Researcher: A methionine on a helix of our target, cytidine deaminase, lies in a nonpolar patch with arginines around its edge.

The target is: MRITRDEMLMMMAHVSAGRGTCLRLRVGAVIAIESRVVSQGYNGSPAGEPHCTPESCNPSSPCTRTIHAEVNAINWAKAYGIIDLSKATLYVTDSPCMACSQEIYAAGIRNVVYDREYRIRTGIEWLLEKGVQVSQCSISLATVASCVTLRTTPACRE

The starting binder, a three-helix minibinder, is: MSIDELTLEDLAELAKELRKEYDDYNDAMAKFMVELLEKFGDSEENYDKIMDAAMEFQRIMDER

A model of the two together, with the target as the first chain:
Amino acid sequence: MRITRDEMLMMMAHVSAGRGTCLRLRVGAVIAIESRVVSQGYNGSPAGEPHCTPESCNPSSPCTRTIHAEVNAINWAKAYGIIDLSKATLYVTDSPCMACSQEIYAAGIRNVVYDREYRIRTGIEWLLEKGVQVSQCSISLATVASCVTLRTTPACRE
Amino acid sequence: MSIDELTLEDLAELAKELRKEYDDYNDAMAKFMVELLEKFGDSEENYDKIMDAAMEFQRIMDER
Repeated sequence: MRITRDEMLMMMAHVSAGRGTCLRLRVGAVIAIESRVVSQGYNGSPAGEPHCTPESCNPSSPCTRTIHAEVNAINWAKAYGIIDLSKATLYVTDSPCMACSQEIYAAGIRNVVYDREYRIRTGIEWLLEKGVQVSQCSISLATVASCVTLRTTPACRE
Repeated sequence: MSIDELTLEDLAELAKELRKEYDDYNDAMAKFMVELLEKFGDSEENYDKIMDAAMEFQRIMDER
């Protein structure tokens, strides 16, 4: 099975998620232009703030401490001086909520790829109604490793 | 070997070898990431450095 661009970039989004400090859910994102990552993000405390601890995390109420992976990736792209995201694709490990979907659109991103779908689809549906391309790319690291491990015999194709 | 021992020169040599073996950037990056994850991915503490290495590898692959 040959790895696709989306699968490679989603693998990078999952590596970014592994950097996360959230005690509830680790989400990762990368922004790519022409198959090149220009920014990455993971959900976590704002820069300069302490990481979440069991004492500071209140699972019985909505979390207000962490910034979502998608928003962090967009903010870092802007900080790096990337003004035009109209040709960018956002890869995110979990489908965006409504608030993140609005931020994605406002940033100019018109192509979104996710791996895991949240039960609530309002963000995805809103993006689709706005004309954003939204697709799902489900990968596992074991699948990708099998493909590249067989590179001496290029039979790792569908 | 510790991921901290991976130098820019090591990454440049690996990029040179993968460039010879793969004509598609996505295949080369995927191979690079799998090798790092196989060697270092069993510790979440390494993920920052794995991602940093991937970004440096991308930069090297884009150089002439």

How do they meet?

Modeller: All structures and binding effects here are computed, not measured. The binder's second helix covers that methionine, the target's Met8, along with Met11 and Val15. Its third helix runs past the target's Arg19 and Arg36.

Researcher: Does D27S do anything to binding?

Modeller: Yes, it is predicted to strengthen it. Position 27, in the second helix, only grazes the target either way. However, the binder's Tyr22 now packs against target Val148 and hydrogen-bonds to its backbone, while binder Asp23 pairs with target Arg2. The small serine may let the neighbouring loop settle. This becomes the running best.

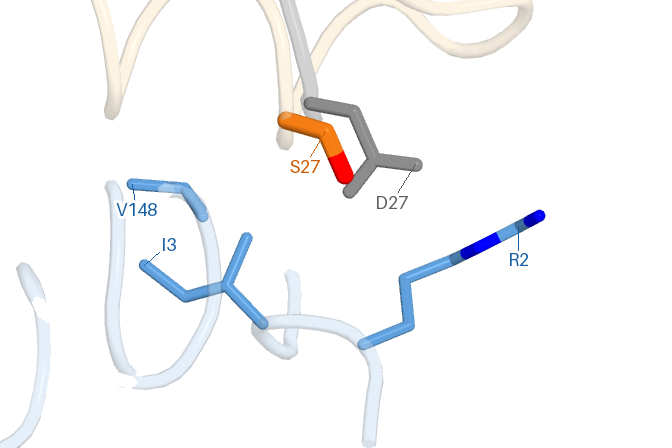
D27S, with the old side chain gray, the new one orange, and target Arg2, Ile3 and Val148 blue. These views use one predicted model apiece and draw its polar contacts as dashes; the description keeps to bonds found in a majority of the models.

Researcher: Where does R19L+Y22F+S27D stand against the running best?

Modeller: Far behind, by prediction. The binder's first-helix position 19 makes no lasting contact. The restored Asp27 pairs with target Arg2, but loop residue 22 shifts from target Val148 to Arg151, and contacts with target Met12, Val15 and Leu141 disappear. A new salt bridge evidently guarantees little.

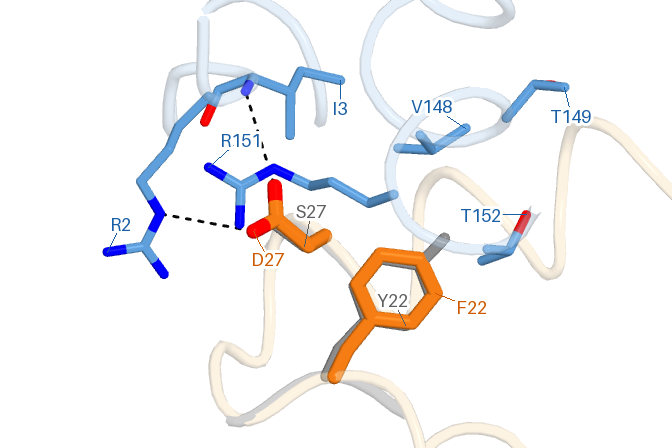
Y22F+S27D near target Arg2, Ile3, Val148 and Arg151.

Researcher: If the running best acquires Y22F+K31R+F40Y, which way does binding move?

Modeller: Upward, the predictions say. Binder Phe22 gives up the hydrogen bond but packs against target Val148 and Leu150. Arg31, in the second helix, touches both and bonds to the Val148 backbone, which suits its long stem and polar tip. Tyr40, further along, stays clear of the target. The credit cannot be divided, and all three carry forward.

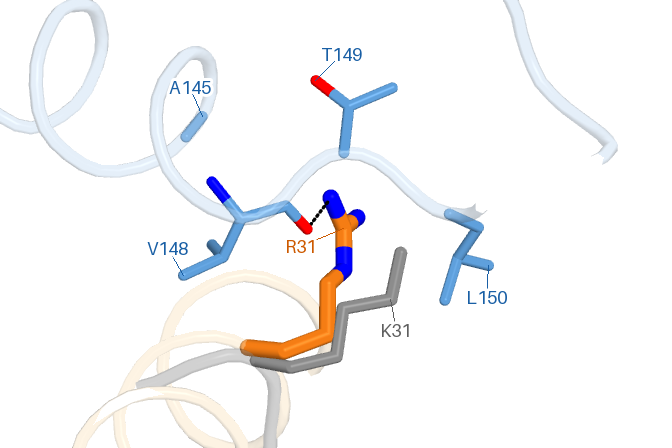
K31R beside target Ala145, Val148 and Leu150.

Researcher: Is N26D+L37Q worse than the running best?

Modeller: Yes, it is predicted to be much worse. In the second helix, position 26 loses its hydrogen bond to target Ser35. Gln37 keeps target Val15 but loses the leucine's contacts with Met11 and Leu141, plausibly because an amide suits that oily surface poorly.

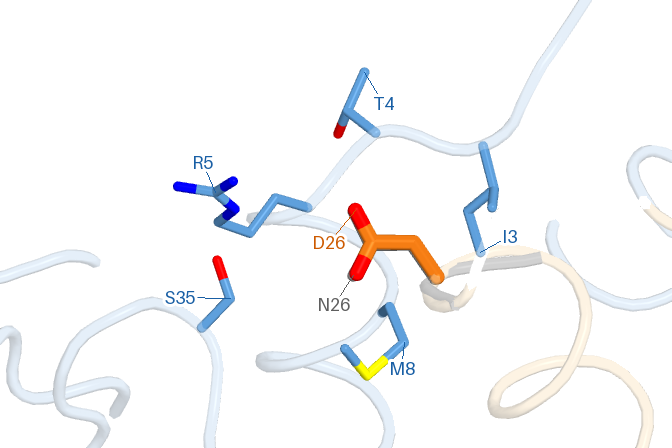
N26D beside target Arg5, Met8 and Ser35.

Researcher: Is M33R+E35Q+L37F bad news?

Modeller: Yes, predicted binding suffers badly, and no reliable pose emerges. All three lie in the second helix. In the running best, Met33 and Leu37 cover target Met11, while Glu35 only brushes Leu150. A buried charge or a bulky ring could spoil that fit.

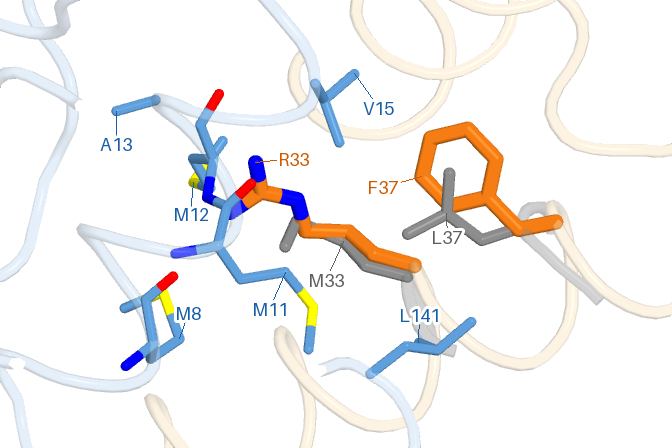
M33R+L37F overlaid on the earlier pose, near target Met11, Val15 and Leu141.

Researcher: Is binding preserved, improved or reduced after E44Y+D48N?

Modeller: Sharply reduced in the model, with no trustworthy placement. The third helix gives up the acids that pair with target Arg26 and Arg19, respectively. Neutral side chains cannot form those salt bridges, though either replacement could be responsible.

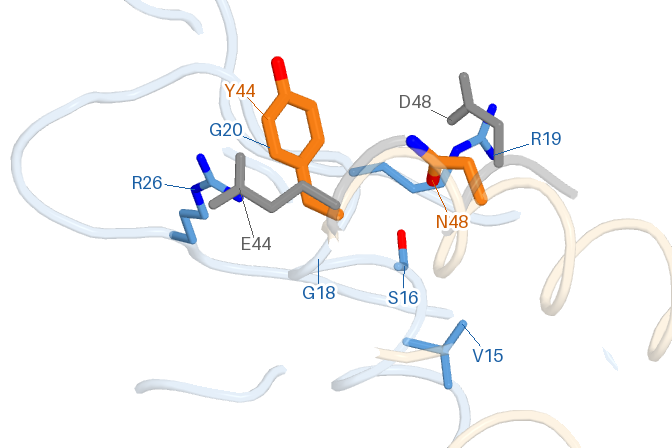
E44Y+D48N overlaid on the earlier pose, near target Arg19 and Arg26.

Researcher: Does R31N alone make a difference?

Modeller: Yes, it greatly weakens predicted binding. Asparagine merely grazes target Cys147, losing the arginine's backbone bond and packing. Binder Glu21 and Phe22 also let go of target Leu150, suggesting that the long arginine holds this corner together.

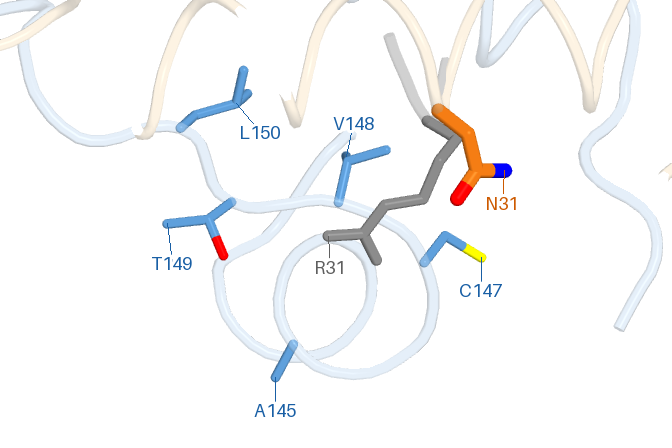
R31N near target Cys147, Val148 and Leu150.

Researcher: Where does D24K stand?

Modeller: Far behind the running best, as computed, and its position is uncertain. Asp24, in the binder's loop, forms a salt bridge with target Arg2. Lysine would probably turn that attraction into repulsion.

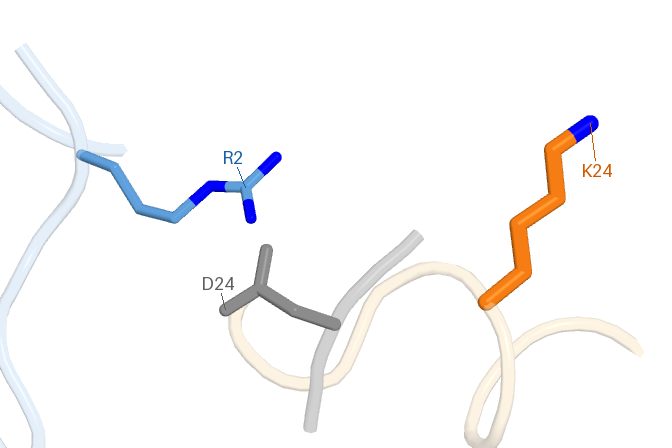
D24K overlaid on the earlier pose, beside target Arg2.

Researcher: Which way would R31V+Y47F+M55Y move binding?

Modeller: Steeply downward, most likely, and the model cannot place it reliably. Valine lacks the reach and polar tip of binder Arg31. In the third helix, Tyr47 loses its hydroxyl near target Val15, Gly18 and Arg19, and a ring replaces the flexible Met55 against target Val37. Their separate effects are unknown.

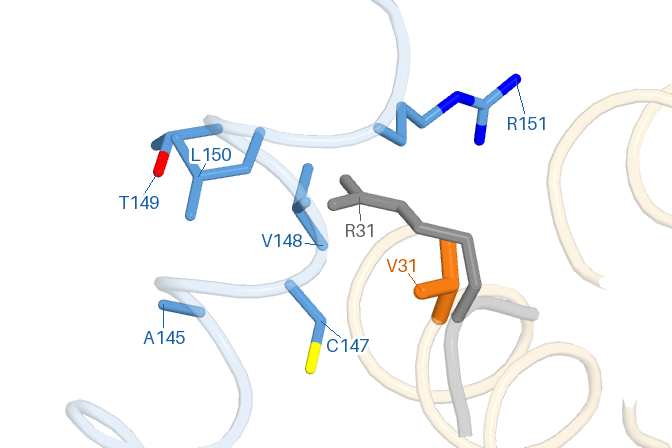
R31V near target Val148, Leu150 and Arg151.

Researcher: Is S27W worse than the running best?

Modeller: Yes, by prediction. Tryptophan packs against target Val148 and Arg151, but binder Phe22 loses Val148 and Leu150, and Glu21 loses Leu150. The big ring seems to gain contacts by displacing its neighbours.

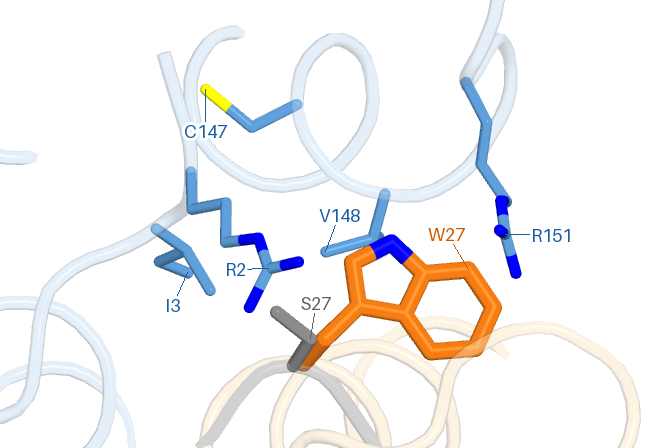
S27W near target Arg2, Val148 and Arg151.

Researcher: Is L18T+K20Y+D48A bad news?

Modeller: Yes, expected binding falls. Ala48 still touches target Arg19 but cannot pair with its charge. In the first helix, position 20 stays out of contact and Thr18 loses the leucine's light touch on target Leu150. Binder residues 21, 22 and 31 lose that leucine too, so either region could explain the drop.

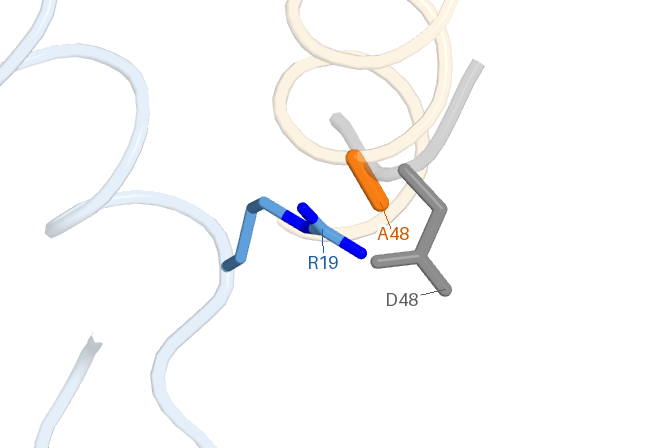
D48A beside target Arg19.

Researcher: Is binding preserved, improved or reduced with Q58D?

Modeller: Greatly reduced, by prediction, with no dependable pose. Gln58, in the third helix, lies against target Arg36 and hydrogen-bonds to the Val37 backbone. Aspartate is shorter and cannot donate a hydrogen bond, which may outweigh any attraction to the arginine.

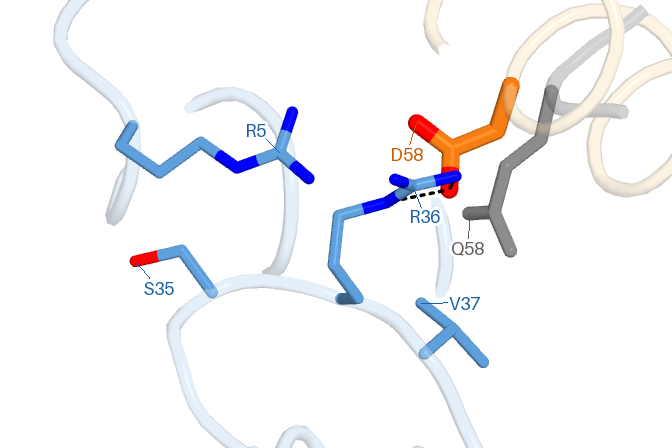
Q58D near target Ser35, Arg36 and Val37.

Researcher: Does E21K+F22Y do anything?

Modeller: Yes, it weakens modelled binding. Glu21, ending the first helix, touches target Leu150 and bonds to the Arg151 backbone, whereas lysine hardly reaches Arg151, perhaps repelled by it. Tyr22 regains its bond to the target's Val148 backbone, but binder Arg31 loses its own, and both lose Leu150.

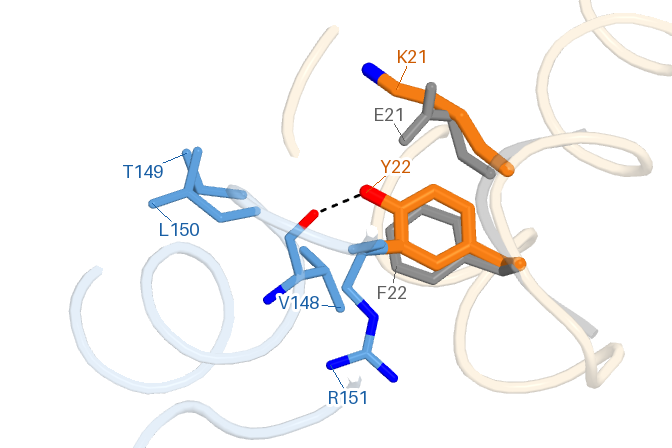
E21K+F22Y near target Val148, Leu150 and Arg151.

Researcher: Where does M29Y+E38I+E44Y stand?

Modeller: Far behind in the predictions, without a convincing pose. In the second helix, Met29 rests on target Met8, where a rigid ring may fit poorly, and Glu38 only skims target Leu141 and Ala145. The acid facing target Arg26 also goes. No single cause can be picked out.

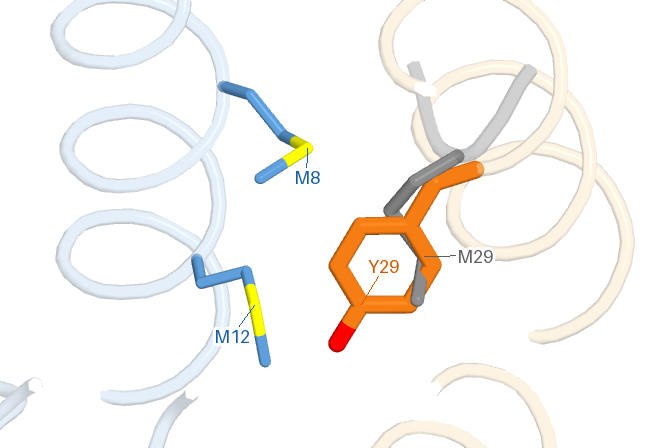
M29Y beside target Met8 and Met12.

Researcher: Which way would Y47S+D48E+Q58L take binding?

Modeller: A long way down, the model suggests, leaving the placement unresolved. Along the third helix, serine removes the ring covering target Val15 and Gly18, glutamate lengthens the acid facing Arg19, and leucine cannot bond to the Val37 backbone. Any of these might matter.

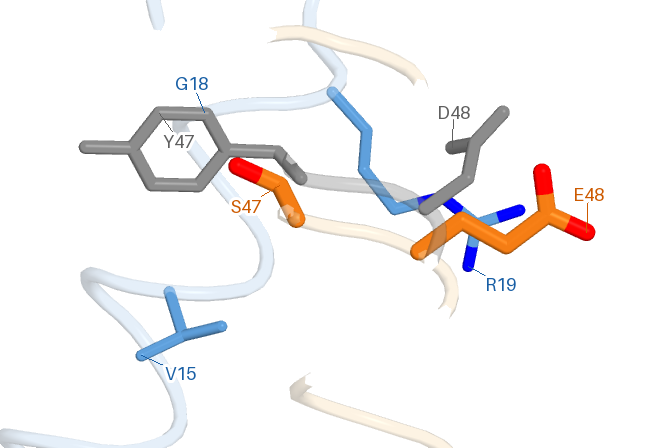
Y47S+D48E near target Val15, Gly18 and Arg19.

Researcher: Is E21K+D24R+A30L worse than the running best?

Modeller: Yes, far worse as predicted, and no pose is credible. Positive charges replace the acids near target Arg151 and Arg2, echoing earlier losses. Leucine might also crowd target Ile3, which the second helix's small Ala30 touches.

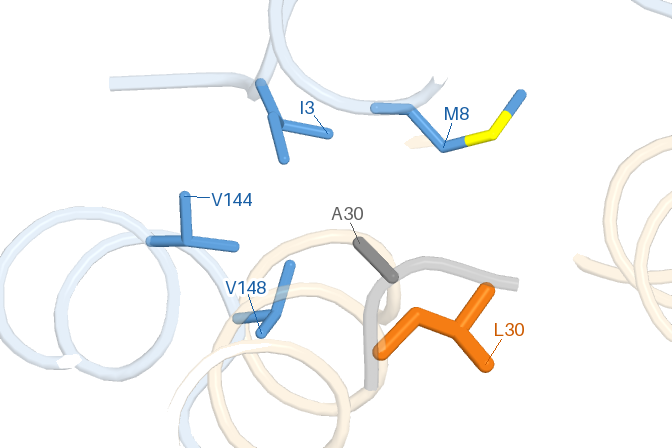
A30L overlaid on the earlier pose, near target Ile3, Met8 and Val144.

Researcher: Is Y25F+R31V+V34T bad news?

Modeller: Yes, computed binding drops heavily, and the arrangement is uncertain. The second helix again loses Arg31. Tyr25 sheds its hydroxyl near target Met8, Ser35 and Arg36, while threonine brings one to where Val34 meets the nonpolar target residues Leu141 and Ala145. Losing the arginine may be enough.

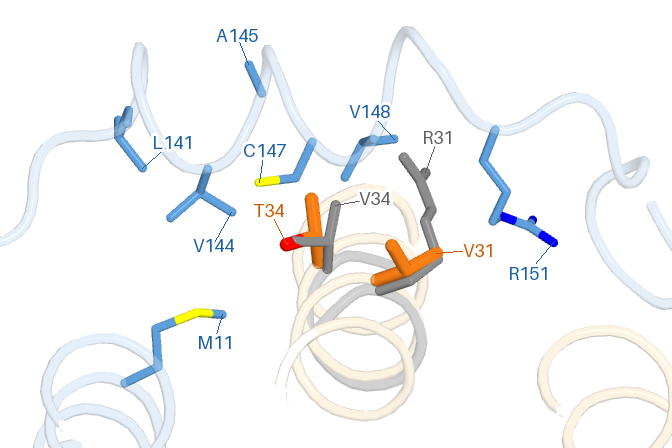
R31V+V34T near target Leu141, Ala145 and Val148.

Researcher: Is binding preserved, improved or reduced after E44P+A54L?

Modeller: Improved, by prediction, so both carry forward. In the third helix, Ala54 scarcely reaches target Met12, whereas leucine packs against Met12 and Val15. Binder Met33 also gains target Met8. Pro44 only grazes target Gly18, so the salt bridge to Arg26 appears dispensable here. Fuller nonpolar packing is a plausible reason, though proline may contribute.

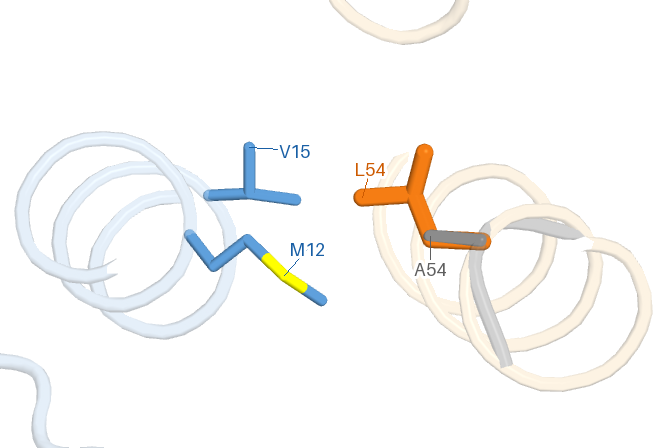
A54L beside target Met12 and Val15.

Researcher: Which design is best overall?

Modeller: The one carrying Y22F+D27S+K31R+F40Y+E44P+A54L. It has a confidently modelled interface and is predicted to bind far better than the start.

Its sequence is: MSIDELTLEDLAELAKELRKEFDDYNSAMARFMVELLEKYGDSPENYDKIMDALMEFQRIMDER

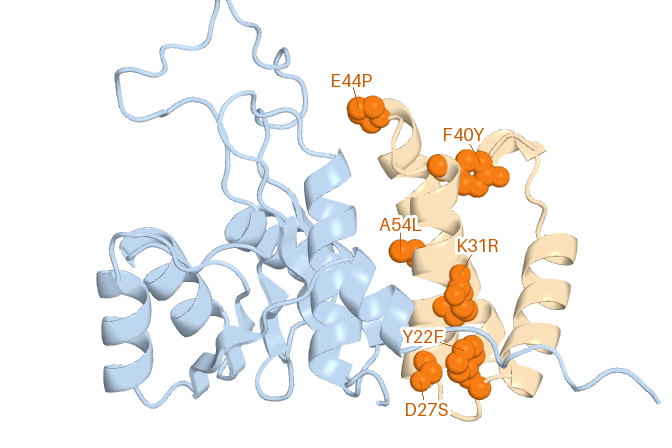
The final complex, with the target pale blue, the binder pale orange and side chains that differ from the start as orange spheres.

Researcher: What does this target want from a binder?

Modeller: The predictions favor a nonpolar centre, with binder Met29, Met33, Leu37, Met51 and Leu54 covering target Met8, Met11, Met12 and Val15, flanked by the binder's Tyr25, Val34 and Tyr47. At the target's Val148 and Leu150 they favor Phe22 and the long Arg31, with a small serine at 27. Around the rim, they favor binder acids at 21, 23, 24, 48 and 62 facing target arginines, and Gln58 reaching the target's Val37 backbone.

The single replacements argue against a positive charge at 24, bulk at 27, and shorter side chains at 31 or 58. Polar or charged residues in the centre also look unfavourable, though that evidence comes only from combined replacements.